The site considered here, on a helix-turn-helix protein from Chitinophagaceae, poses a problem of mixed chemistry. Its helices present aliphatic and aromatic side chains next to polar and charged ones, and the adjoining loops expose backbone groups. A binder has to cover the nonpolar surface without leaving the polar groups it buries short of hydrogen-bond partners. All structures and binding effects described here are inferred by computation, and none has been observed experimentally.

The target sequence is: MARKAKQKVVIQTISDKEIDAIHLAIGKMLKERREALNATIDDFAYQVNISRSGLIRIEKGQDLTLRSLLKVVRGLGTTPEELFSAIPHKSSK

The starting binder, a nanobody (VHH) of 114 residues, is: QVQLVESGGGLVQAGGSLRLSCAASGSTGDINIAGWYRQAPGKQRELVAAIFIKGAINYADSVKGRFTLSRDNAKNTVYLQMNSLKPEDTAVYYCNVAAGRRYWGQGTQVTVSS

Computed backbone of the complex, before any changes:
């Protein structure tokens, strides 16, 4: 019985640590942009149809779904494309 | 495509009033944020006032009580009533509308002489 080694595709992965850092960066940016509009957590959460506690968790980098991100981003008057391009997290290439 | 037409700027003496208007045309969806920013020479652009889709209005602390933002949805127009103007209010005022994307007006000069 013979086994042949298959040529493997190199697949880039992302660590939990890097994912957590991205959540923190997004949360910080969303908070800063909300504050630049002089919008309180209560008023902004109401305006974009999310709970107050949900917005707090998002801004702390703890709990972010695509659904919530889209609501917050639209409410800030921006797009997901612009937001991700503005993340200060580098990607040196 | 959204086009913004600003009007109402000019020269005024301290203590006077001006009313800025910004009419949005070509809008294809809900306007999430509309309002005004300003930029004085050598300074960063700063928020003056913004109104959100459900009607909440936020003001910069420096203008609160003196400026009033209002919206006429039938005309897709926002107004900034500026009372008790101070020389420190001198700046180019930019209309800003967020409707899927963020759109900016060309700016209108407000000059407050002492």
């Amino acid at each position: 019985m013979a086994r042949k080694a298959k040529q493997k595709v190199v697949i880039q992965t992302i660590s939990d640590k890097e994912i957590d850092a991205i959540h923190l960066a997004i949360g910080k940016m969303l908070k800063e942009r909300r504050e630049a509009l002089n919008a309180t957590i209560d008023d902004f959460a109401y305006q974009v149809n999310i709970s107050r506690s949900g917005l707090i968790r998002i801004e702390k980098g703890q709990d972010l779904t695509l659904r919530s991100l889209l609501k917050v981003v639209r409410g800030l008057g921006t797009t997901p494309e612009e937001l991700f391009s503005a993340i200060p997290h580098k990607s040196s290439k | 495509q959204v086009q913004l037409v600003e009007s109402g700027g000019g020269l005024v003496q301290a203590g006077g009033s001006l009313r800025l208007s910004c009419a949005a045309s070509g809008s294809t969806g809900d306007i999430n944020i509309a309002g005004w920013y300003r930029q004085a020479p050598g300074k960063q652009r700063e928020l003056v006032a913004a109104i959100f889709i459900k009607g909440a209005i936020n003001y910069a602390d420096s203008v609160k009580g003196r400026f009033t933002l209002s919206r006429d949805n039938a005309k897709n127009t926002v107004y900034l009533q500026m009372n008790s103007l101070k020389p420190e209010d001198t700046a180019v005022y930019y209309c800003n509308v967020a409707a899927g994307r963020r759109y900016w007006g060309q700016g209108t000069q407000v000059t407050v002489s002492s």

Numbering is sequential along each chain and follows no antibody scheme. In the starting model, the binder's CDR1 residues N32 and I33 lie against target R74, L37 and L76. CDR2 covers target L37, N38, Y46, Q47 and N49, with framework residue L47 also meeting L37 and N38, while CDR3 reaches target L76 and G77. Each mutant is made from the running best, initially the starting design, and compared with it.

The K54->L mutant is predicted to engage the target less strongly than the running best. Binder K54, in CDR2, lies along target Y46 and Q47 and hydrogen-bonds to the Y46 backbone and to N49, while its own backbone bonds to Q47. The mutant cannot be placed reliably on the target. Leucine offers nonpolar surface but no side-chain donor, so the loss of lysine's amino group is a likely cause. K54 is kept.

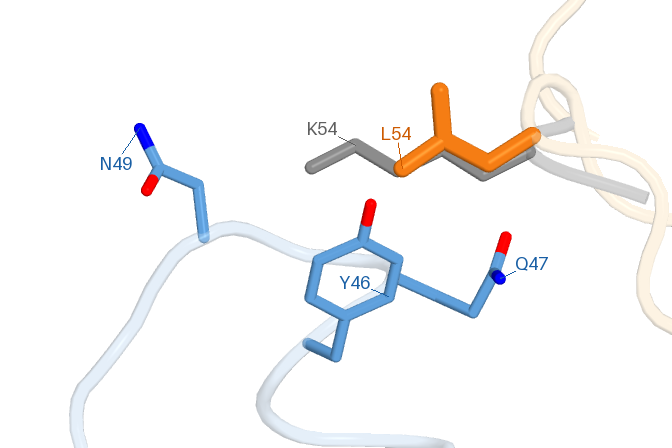
K54->L beside target Y46, Q47 and N49, with the old side chain in gray, the new one in orange and target residues in blue. Dashes in these pictures mark polar contacts in a single prediction; the text counts only contacts that most of the models share.

Predicted affinity after K54->Y stands below that of the running best. Again no dependable complex emerges. Tyrosine can donate a hydrogen bond, but its rigid, uncharged ring probably cannot follow the path by which the flexible lysine reaches the target's Y46 backbone and N49. The substitution is dropped.

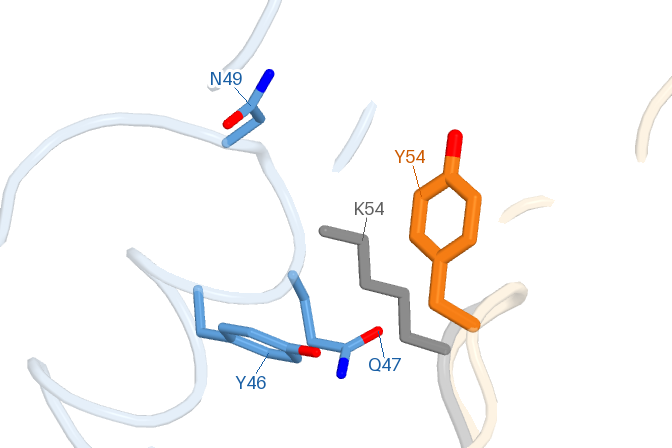
K54->Y beside target Y46, Q47 and N49.

If the binder undergoes A56->N, its complex is expected to form about as readily as that of the running best. In CDR2, alanine's contact with target Q47 gives way to a hydrogen bond from asparagine to target D43. An exposed hydrogen bond often gains little because it replaces bonds to water, which may explain the even trade. Alanine stays.

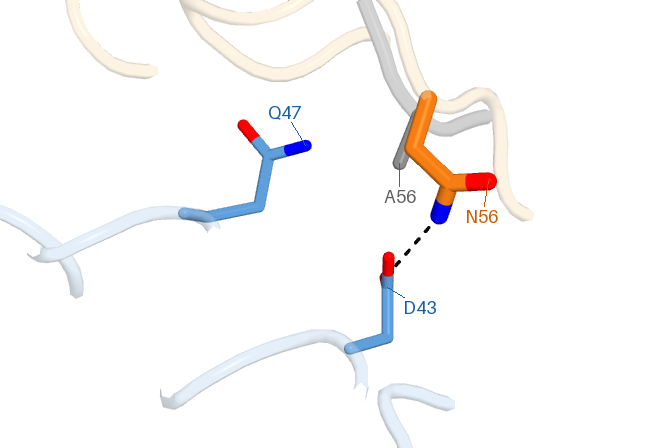
A56->N with target D43 and Q47.

Once A56->T is introduced, the nanobody is modelled as neither a tighter nor a weaker binder. Threonine rests against target D43 and hydrogen-bonds to Q47, which alanine simply touches. As with asparagine, an added polar interaction brings no evident benefit, and the substitution is not retained.

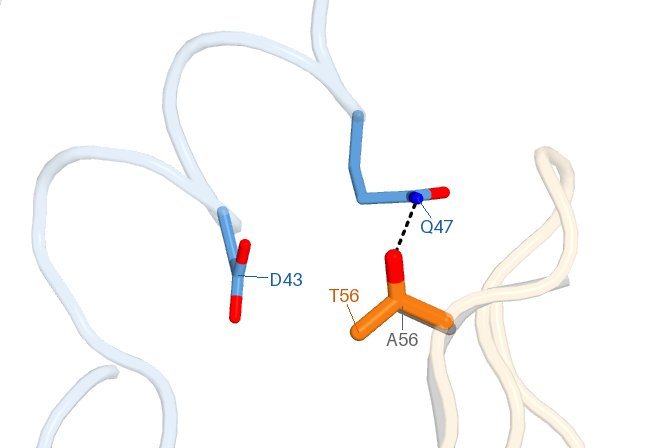
A56->T with target D43 and Q47.

The mutant combining N32->I, I53->L and Y59->K is impaired in predicted binding. In the running best, binder N32 contacts target R74, I53 in CDR2 grazes Q47, and the backbone of Y59, also in CDR2, hydrogen-bonds to N38. The mutant's binding geometry is uncertain, and the loss cannot be assigned to any one substitution. All three are discarded.

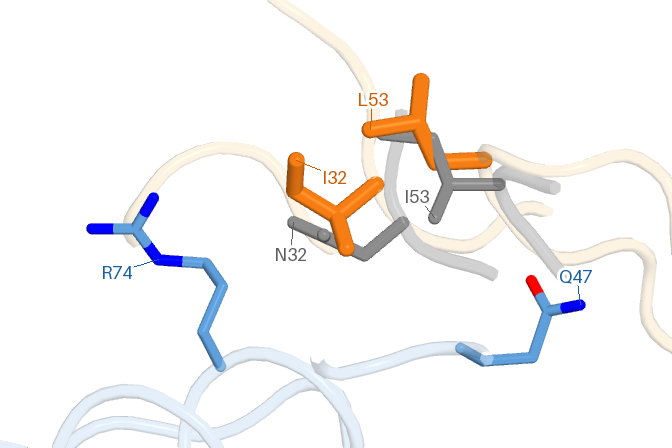
N32->I and I53->L with target Q47 and R74.

Once A56->I is made, the binder is predicted to grip the target more tightly than the running best does. Alanine reaches only target Q47, whereas isoleucine spreads across D43, Y46 and Q47, neighbors on a helix. Neither asparagine nor threonine makes the contact with Y46, which suggests that the position rewards a nonpolar side chain long enough to meet the aromatic residue. This mutant becomes the running best.

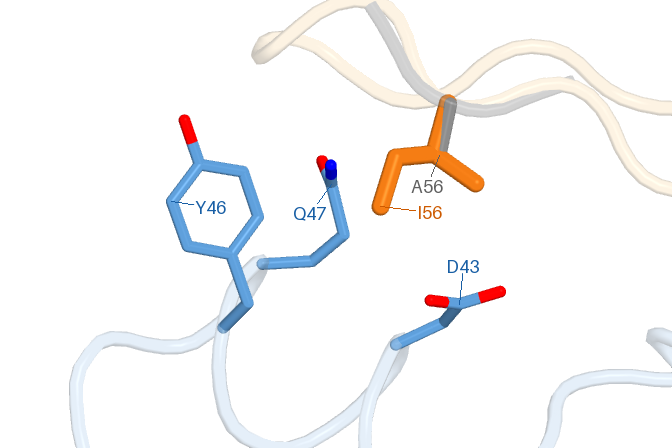
A56->I with target D43, Y46 and Q47.

The mutant carrying Y59->L, A99->G and G100->D is computed to engage the target less strongly than the running best. Before the change, the binder's Y59 backbone bonds to target N38, while in CDR3, A99 has no consistent contact and G100 skims target G77, T78 and T79. The mutant has no well-defined placement. Moving a glycine could alter the conformations open to CDR3, but that effect cannot be separated from the loss of tyrosine. None of the substitutions is kept.

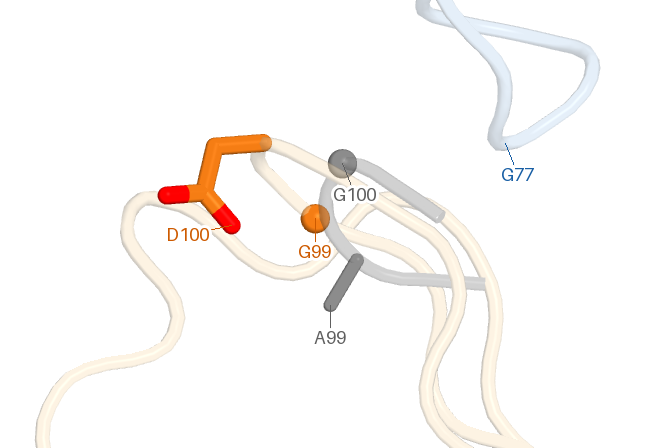
A99->G and G100->D near target G77.

Modelled affinity after I53->V falls below that of the running best. Both side chains make only marginal contact with target Q47, so the contacts do not explain the decline. Isoleucine remains for the next mutant.

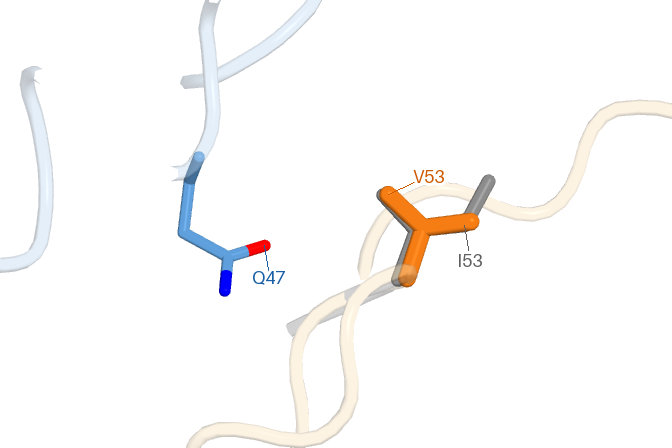
I53->V near target Q47.

With R102->D, the complex is expected to form about as readily as that of the running best. Binder R102, in CDR3, bonds to the target's L76 backbone in the starting model but has no stable partner in the running best, and aspartate finds none either. This may be why the charge reversal is tolerated. Contacts of binder L47 with target N38 and of binder A98 with target G77 lapse without an evident net cost. The running best is unchanged.

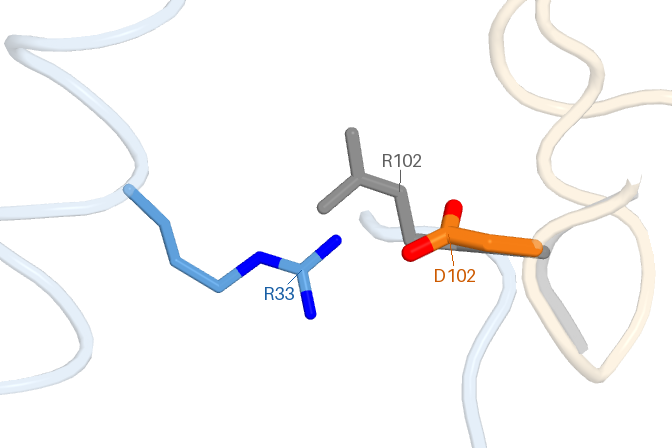
R102->D shown with target R33.

Once I53->V, N58->T and R102->D are introduced together, the nanobody becomes a tighter binder in the prediction. Binder N58, in CDR2, has lost its initial backbone partners in the running best and simply touches target N38. Threonine contacts N38 and A39 and hydrogen-bonds to the L37 backbone. V53 still only brushes Q47, and D102 stays unengaged. Elsewhere, binder A99 gains a backbone-to-backbone hydrogen bond with target G77, and binder L47 loses contact with N38. Since neither I53->V nor R102->D helps alone, threonine is the likeliest contributor, although this mutant does not isolate it. All three substitutions pass into the new running best.

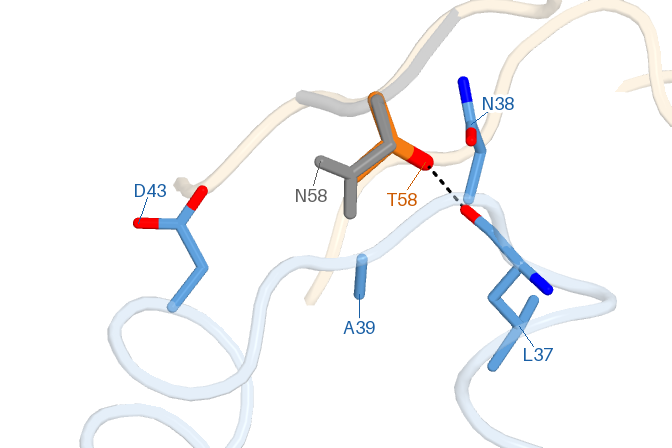
N58->T with target L37, N38, A39 and D43.

Predicted binding of the T58->N mutant is impaired. Asparagine preserves the contacts with target N38 and A39 but loses the hydrogen bond to the L37 backbone. This reversion isolates position 58 and supports a contribution from threonine in this background, perhaps because its short, branched side chain holds a hydroxyl close to the backbone at the end of the target helix. T58 is kept.

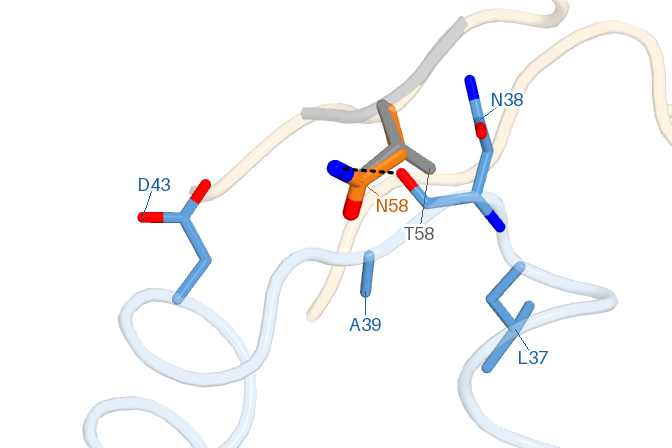
T58->N with target L37, N38, A39 and D43.

Once A50->W, F52->Y and T58->V are made, the binder is expected to grip the target far more loosely than the running best does. These CDR2 positions converge on target L37: A50 is just within reach of it, F52 lies against it and against F44 and Q47, and T58 bonds to its backbone. No credible arrangement is found for the mutant. Tryptophan may crowd the interface, tyrosine may bury a hydroxyl, and valine cannot make threonine's hydrogen bond, but their shares are unresolved. The set is rejected.

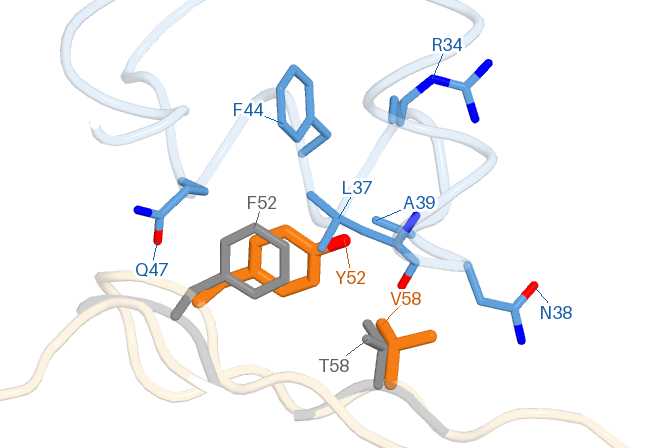
F52->Y and T58->V, laid onto the earlier design's pose, with target L37, N38, A39, F44 and Q47.

The I33->S mutant is predicted to engage the target much less strongly than the running best. Binder I33 nestles against target L37 and L76, and with serine the complex is no longer well determined. A small polar residue presumably leaves this pair of leucines poorly covered, removing a hydrophobic anchor. I33 stays.

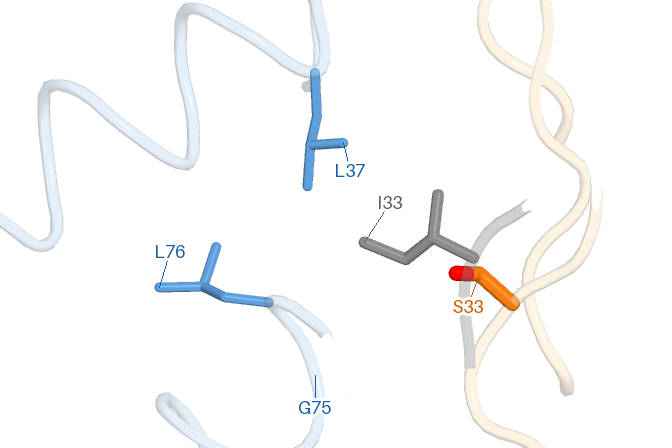
I33->S with target L37, G75 and L76.

Computed affinity after K54->F stands far below that of the running best. Here lysine still runs along target Y46 and Q47 and bonds to the Y46 backbone, whereas the phenylalanine mutant cannot be positioned with confidence. Together with leucine and tyrosine, this suggests that bulk cannot replace a flexible side chain ending in a charged donor. K54 is retained.

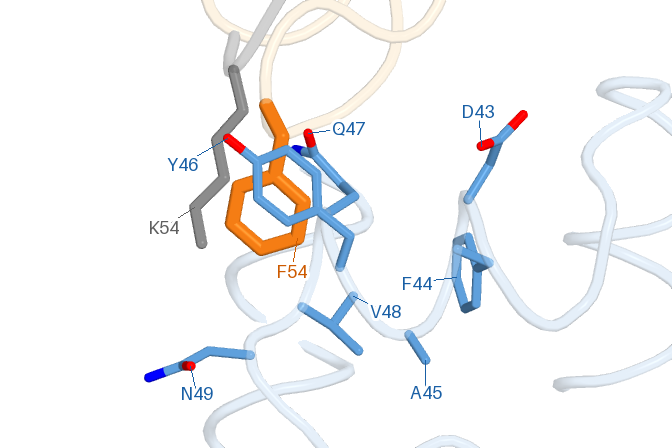
K54->F, laid onto the earlier design's pose, with target Y46, Q47 and N49 among the surrounding residues.

If the binder undergoes A99->L, its complex is predicted to form much less readily. Binder A99 pairs with target G77 backbone to backbone, and the mutant yields no trustworthy model of the complex. Leucine has the same backbone groups, so its larger side chain may obstruct the close approach or reshape CDR3. Alanine is kept.

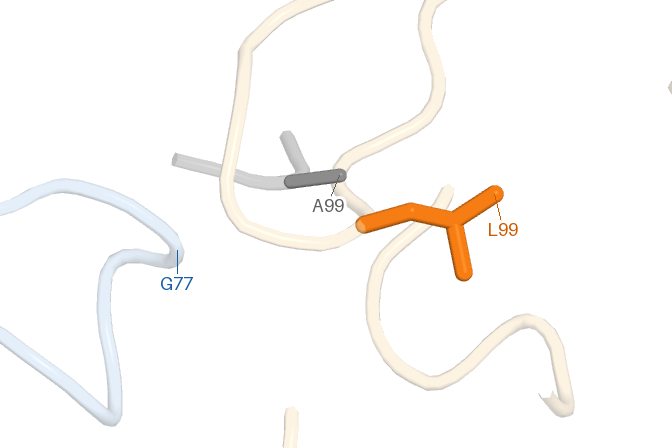
A99->L, laid onto the earlier design's pose, beside target G77.

Once N32->Q is introduced, the nanobody is modelled as a tighter binder than the running best. In CDR1, asparagine contacts target R74 and G77 and hydrogen-bonds to the R74 backbone. Glutamine keeps both contacts but not the hydrogen bond. Its extra methylene may allow an easier fit, although the contacts alone do not account for the gain. The substitution is carried forward.

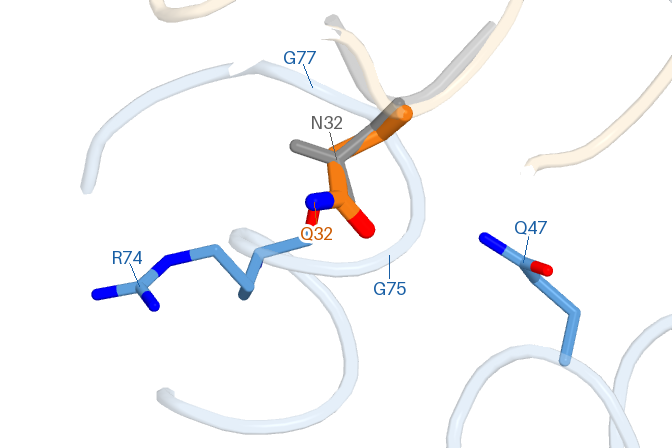
N32->Q with target Q47, R74, G75 and G77.

This mutant is the best design overall, and its sequence is: QVQLVESGGGLVQAGGSLRLSCAASGSTGDIQIAGWYRQAPGKQRELVAAIFVKGIITYADSVKGRFTLSRDNAKNTVYLQMNSLKPEDTAVYYCNVAAGRDYWGQGTQVTVSS

It differs from the start by N32->Q, I53->V, A56->I, N58->T and R102->D, and its predicted binding is far better. The interface is modelled with confidence and includes backbone hydrogen bonds from binder A99, G100 and R101 to target G77.

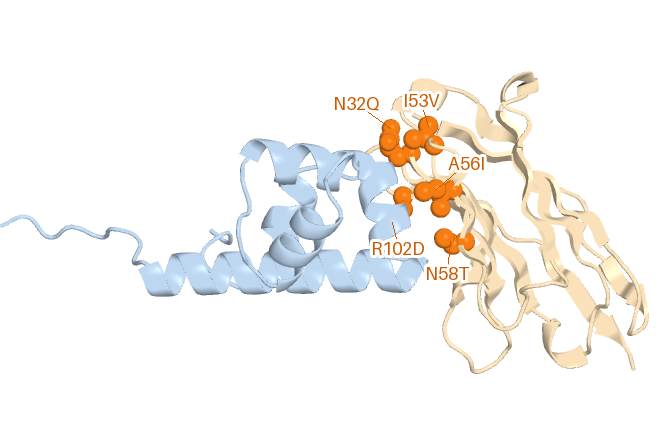
The whole final complex, with the target in pale blue, the binder in pale orange and side chains that differ from the start as orange spheres.

For this target, the predictions favor hydrophobic cover flanked by well-placed hydrogen bonds. Binder I33 covers target L37 and L76, and F52, never varied alone, meets L37, F44 and Q47. Position 56 does best with isoleucine, which reaches target D43 and Y46, while smaller polar residues add nothing evident. The favored polar groups address the target's backbone, lysine at binder position 54 bonding to Y46 and threonine at 58 to L37. Glutamine is preferred to asparagine at 32, and a small residue at 99 suits the close pairing of CDR3 with target G77. V53 and D102 accompany the best design without any demonstrated benefit of their own. The predictions argue against serine at 33, leucine or aromatic residues at 54, a return to asparagine at 58 and the bulk of leucine at 99.